# Fitting a minibinder to a Mutator family transposase

The site on this Mutator family transposase from Mycobacteriaceae posed a problem of mixed chemistry. Phenylalanines and leucines lay among charged side chains on a helix and its preceding loop, so a binder had to cover greasy surface without stranding charges away from water.

Target sequence: MIELSEQTIIDQLVLRLMGRYPTISESTVSSVVRDVHSRYDGRPLRDFVPLFVERHAKSELEKLTATTV

Starting minibinder, 90 residues: SPMILRKLKQAREDAIEGIELDKEGPATESEVLAFVYVLRRLIREGNLKVDPKVLKEIDEAEKAAGKDPLKTLKKLLPAIKKVVAAAEAQ

All structures and outcomes here were computed, and no affinity was measured.

The binder's first helix ran from target P44 to H56, its second faced target L45, D47, F48 and L51, and the connecting loop met target R55. Each mutant was made from the incumbent, the best design up to that point, and only improvements were carried forward.

## E17Y

In silico, affinity declined with E17Y. In the first helix, binder E17 had hydrogen-bonded to target Y40 and H56, paired with R43 and rested against Y40 and F52. The mutant could not be placed reliably; perhaps a rigid ring fitted this junction poorly.

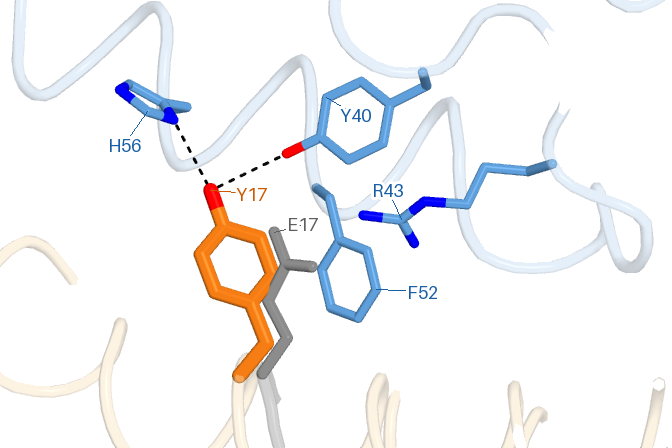
E17Y near target Y40, R43, F52 and H56, with the old side chain gray, the new one orange and target residues blue. Only one of the repeated predictions is pictured each time, with dashes for its possible hydrogen bonds; the text goes by what most predictions agree on, which may be fewer bonds.

## L21K and E24K

With L21K and E24K, the predicted hold was looser than the incumbent's. Binder L21 had covered target F52, R55 and H56, while E24 grazed target S59. No dependable pose emerged. Lysines near target R55 may have been repelled, though neither was tested alone.

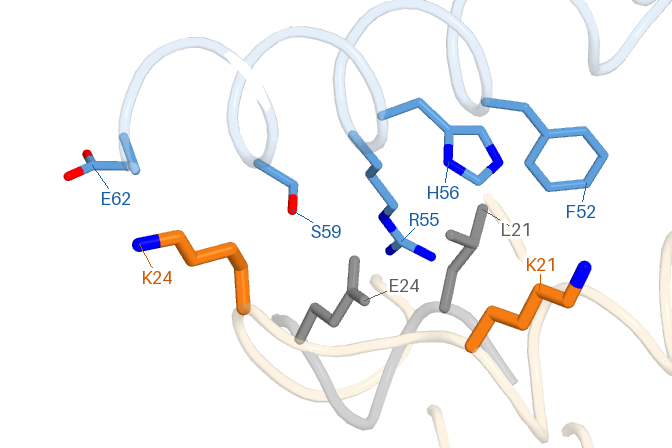
L21K and E24K, overlaid on the earlier pose, with target F52, R55, H56, S59 and E62.

## Q10I

Upon Q10I, the modelled complex formed far less readily. Binder Q10, in the first helix, had lain along target R43, P44 and L45. The mutant's placement was uncertain, but a branched, nonpolar side chain plausibly suited this loop poorly.

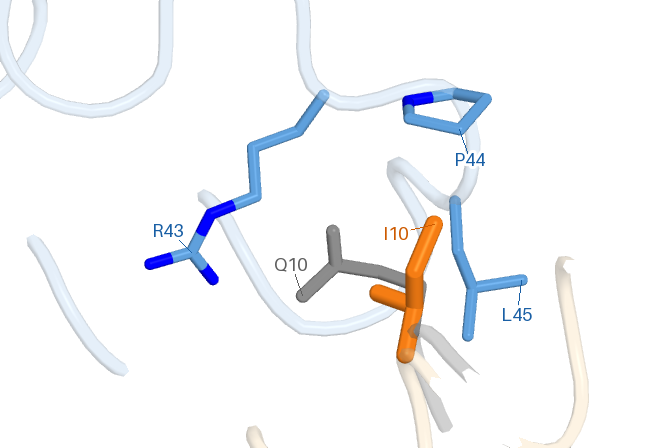
Q10I beside target R43, P44 and L45.

## D22E, E24A and F35N

The set D22E, E24A and F35N roughly matched the incumbent in the predictions and was not kept. Binder position 22 still lacked a steady partner, A24 met target R55, and N35 lay against target F48 as the phenylalanine had. Small effects may have cancelled.

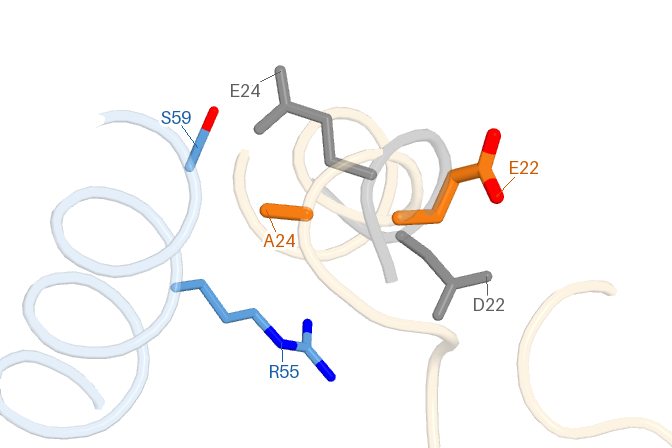
E24A and D22E with target R55 and S59.

## E17I

With E17I, the binder was expected to bind worse. Isoleucine could not reproduce glutamate's polar bonds to target Y40, R43 and H56, but without a trustworthy pose, awkward branching in the helix was just as plausible a cause.

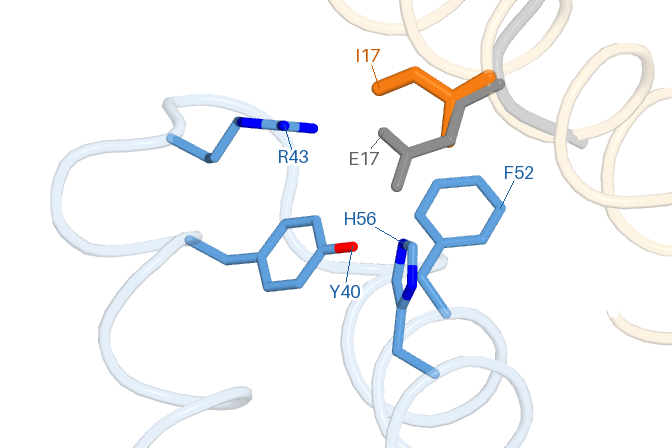
E17I among target Y40, R43, F52 and H56.

## E31R, F35I and R41H

The E31R, F35I and R41H mutant was predicted to engage far less strongly. The binder's second helix had paired E31 with target R55, set F35 on target F48 and paired R41 with target D47. No convincing pose remained, possibly because both salt bridges were compromised.

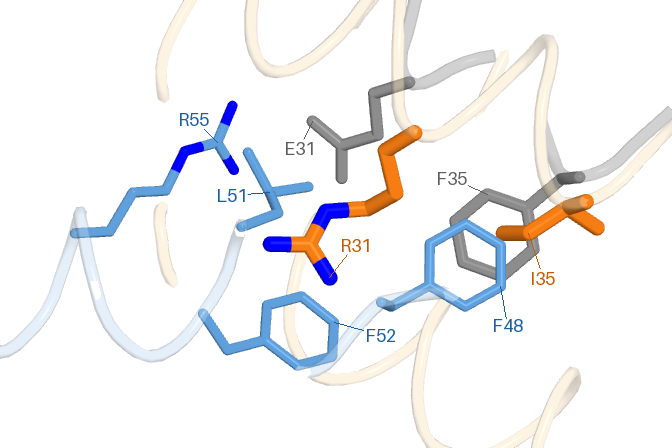
E31R and F35I, overlaid on the earlier pose, with target F48, L51, F52 and R55.

## G18L

Computed affinity improved greatly with G18L, which became the incumbent. The first-helix glycine had scarcely reached target F52 and R55, whereas leucine settled against both, probably filling a gap while favoring the helix. The binder's G25 backbone also gained a hydrogen bond to target R55 and its K7 reached target L45, although its E17 and A34 lost packing against target Y40 and F48, respectively.

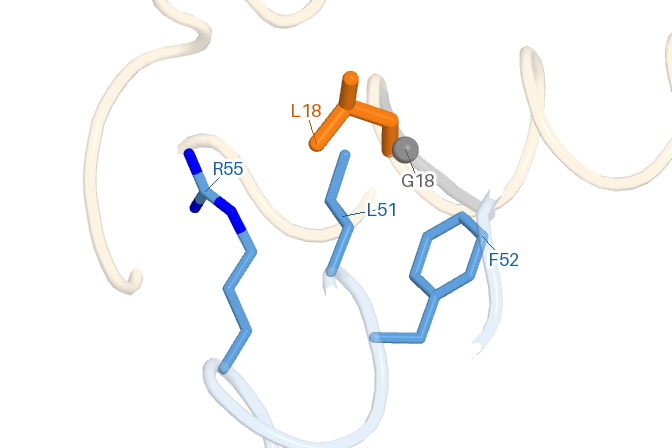
G18L beside target L51, F52 and R55.

## D14S, E31Q and F35N

With D14S, E31Q and F35N, the modelled hold was much looser. Binder D14 and E31 had paired with target R43 and R55, respectively, and the mutant found no reliable pose. F35N had been tolerated in different company, so suspicion fell on the lost acids, without proof.

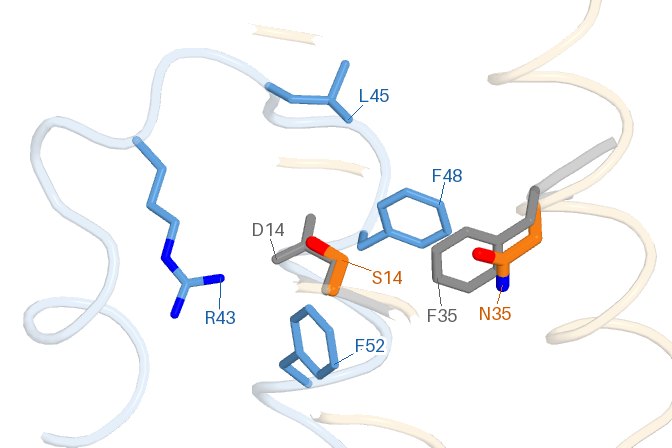
D14S and F35N with target R43, L45, F48 and F52.

## L18N

Upon L18N, the complex was predicted to form far less readily. Leucine had pressed against target F52 and R55; asparagine only brushed them and L51. Since the two are similar in size, the position seemed to need nonpolar surface.

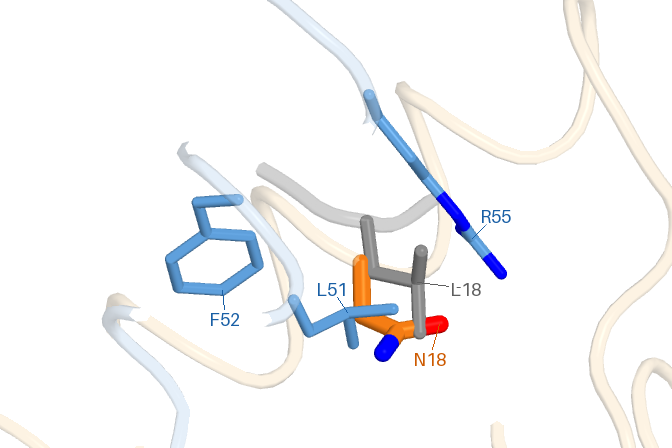
L18N beside target L51, F52 and R55.

## E31Y

E31Y fell far short of the incumbent in the calculations. Tyrosine kept the contact with target L51 but lost the salt bridge to R55, which also parted from binder L18 and the G25 and P26 backbone. The glutamate may have positioned that arginine for its other partners.

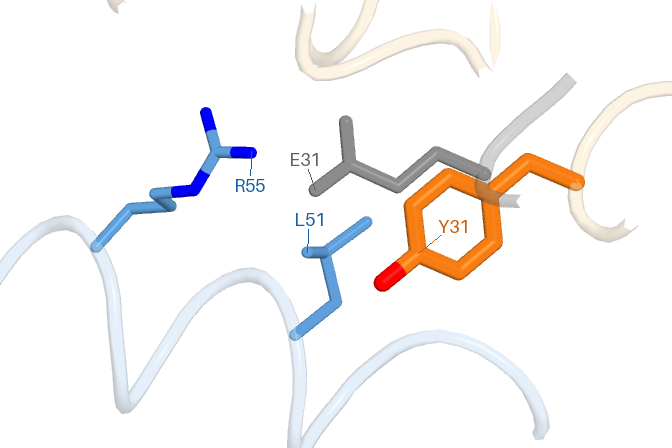
E31Y beside target L51 and R55.

## A27E and F35L

With A27E and F35L, much worse binding was expected. Binder A27, in the loop, had skimmed target R55, and binder F35 had met target F48. The mutant had no credible pose, and the old contacts did not explain so large a loss.

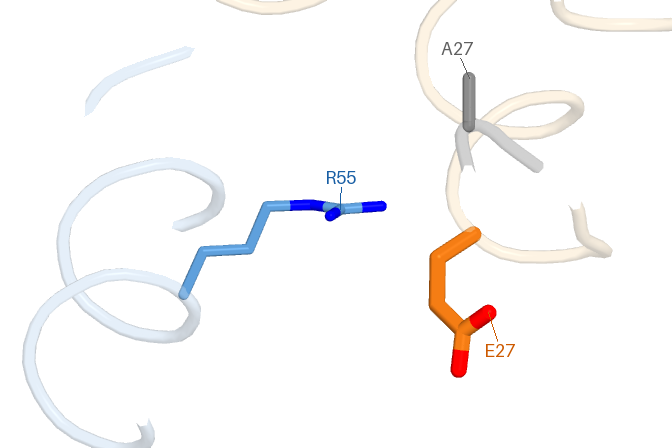
A27E, overlaid on the earlier pose, with target R55.

## L18Y and F35M

The L18Y and F35M mutant engaged less strongly in the model. Binder Y18 lay on target L51 and F52 but gave up R55, while binder M35 still met target F48. The ring may have fitted less well than leucine, though the replacements were not separated.

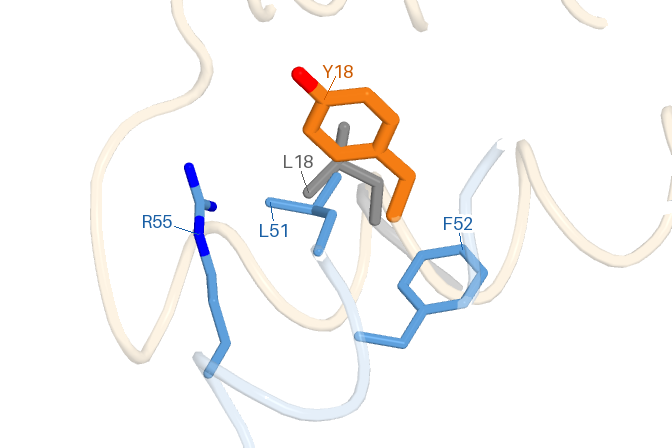
L18Y beside target L51, F52 and R55.

## A11I and A27I

In silico, affinity improved with A11I and A27I, and both were kept. In the first helix, A11 had hardly reached target L45; I11 contacted both it and target F48, and binder L42 joined it against L45. Binder I27 still only grazed target R55. The contacts pointed to position 11, although no mutant isolated it.

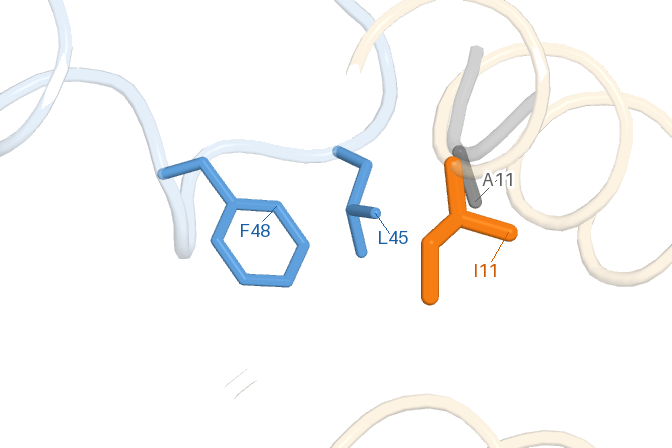
A11I beside target L45 and F48.

## E24R

With E24R, the predicted hold was neither appreciably firmer nor looser, and the incumbent stayed. Glutamate had skirted target S59, and arginine merely brushed S59 and H56. Tolerance of a charge reversal suggested a peripheral position.

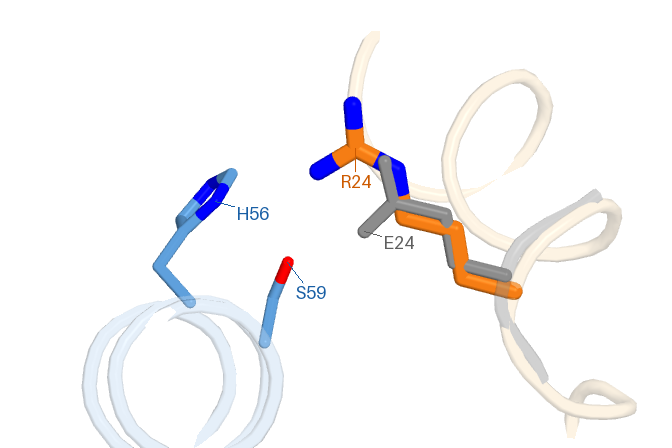
E24R near target H56 and S59.

## V38W

Upon V38W, the modelled complex formed much less readily. Tryptophan kept this second-helix position's contacts with target L45, D47 and F48 and added a hydrogen bond to D47. However, binder R41 lost its salt bridge to target D47, and binder I11 and L42 left target F48 and L45, respectively. The indole probably crowded its neighbors.

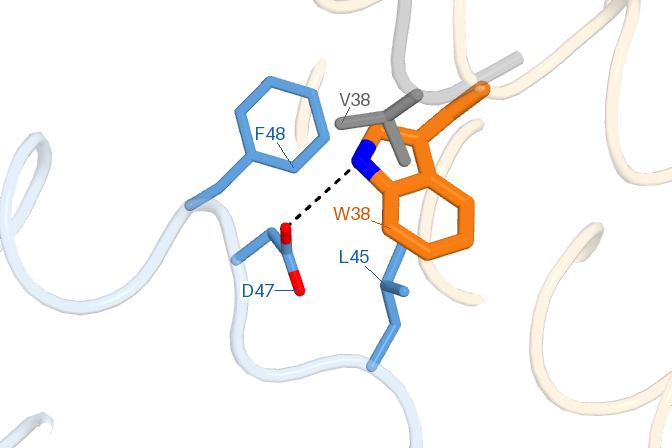
V38W beside target L45, D47 and F48.

## E31W

E31W badly underperformed the incumbent in the predictions. Like tyrosine, tryptophan retained target L51 but forfeited the salt bridge to R55, and binder L18 again lost that arginine. Aromatic bulk appeared to be no substitute for the charge.

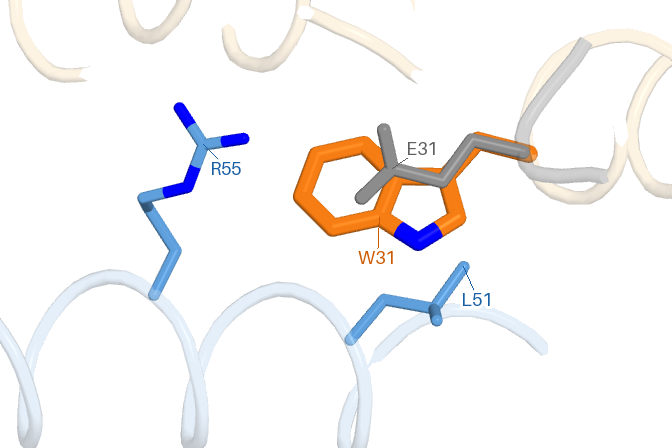
E31W beside target L51 and R55.

## I11L, E17M and G25E

With I11L, E17M and G25E, the binder was expected to bind better, and all three were carried forward. Binder L11 retained target L45 and F48, while binder M17 kept target F52 but surrendered the polar bonds to Y40, R43 and H56. In the binder's loop, E25 preserved the backbone hydrogen bond to target R55, leaned against it and added a salt bridge to target K58. Credit could not be divided, but glutamate at 17 was evidently dispensable in this setting.

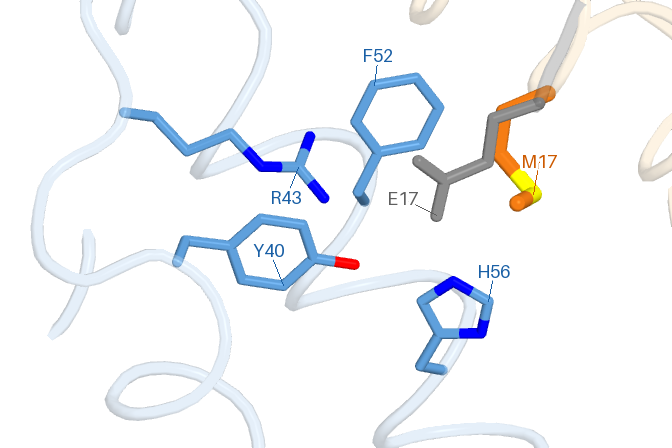
E17M among target Y40, R43, F52 and H56.

## Q10Y and E31W

The Q10Y and E31W mutant was computed to engage less strongly. Binder Y10 kept target R43, P44 and L45, while W31 covered target F48 and L51 without the salt bridge. Target R55 gained bonds to binder E25 and the L21 backbone but lost binder L18 and P26. The earlier single mutants made E31W the likelier cause.

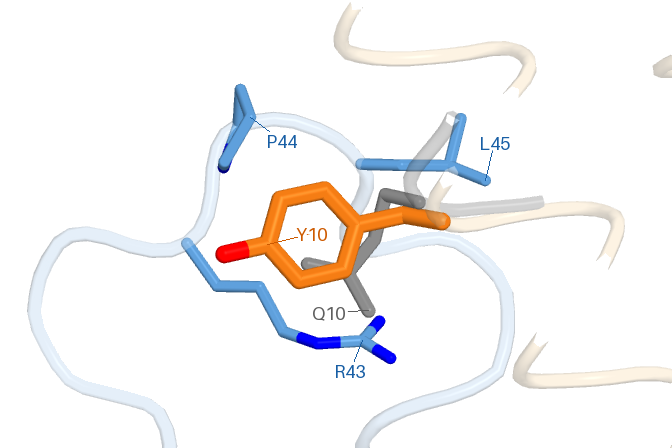
Q10Y beside target R43, P44 and L45.

## A11L, E17M, G18L, G25E and A27I together

The best design carried these five replacements and was predicted to bind far better than the start, with a confidently modelled interface.

Final sequence: SPMILRKLKQLREDAIMLIELDKEEPITESEVLAFVYVLRRLIREGNLKVDPKVLKEIDEAEKAAGKDPLKTLKKLLPAIKKVVAAAEAQ

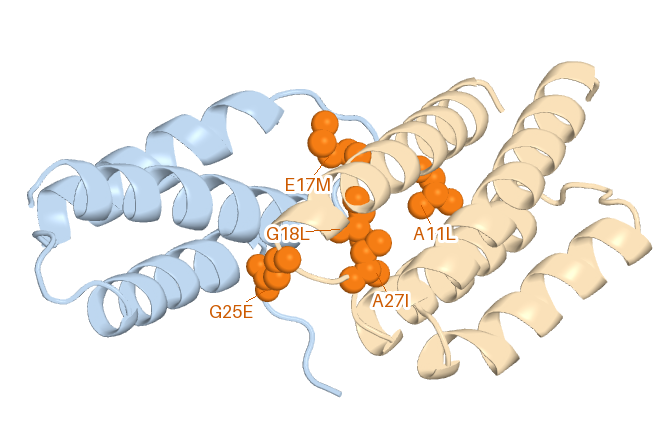
The final complex, with the target pale blue, the binder pale orange and side chains that differ from the start as orange spheres.

## What the predictions favored

The predictions favored a nonpolar center over target L45, F48, L51 and F52, supplied by binder L11, M17, L18, L21, A34, F35 and V38. Leucine at 18 had the clearest support, and leucine or isoleucine suited 11. Around this center, binder D14, E25, E31 and R41 paired with target R43, K58, R55 and D47, respectively. Binder Q10 followed the target loop, and the binder's own loop offered backbone hydrogen bonds to target R55.

The binder changes to avoid were aromatics in place of E31, asparagine at 18, tryptophan at 38, isoleucine at 10, and tyrosine or isoleucine at 17, whereas position 24 tolerated a reversal of charge. Overall, the modelled target preferred medium-sized hydrophobic side chains that filled gaps while leaving its R55 and D47 with their charged partners.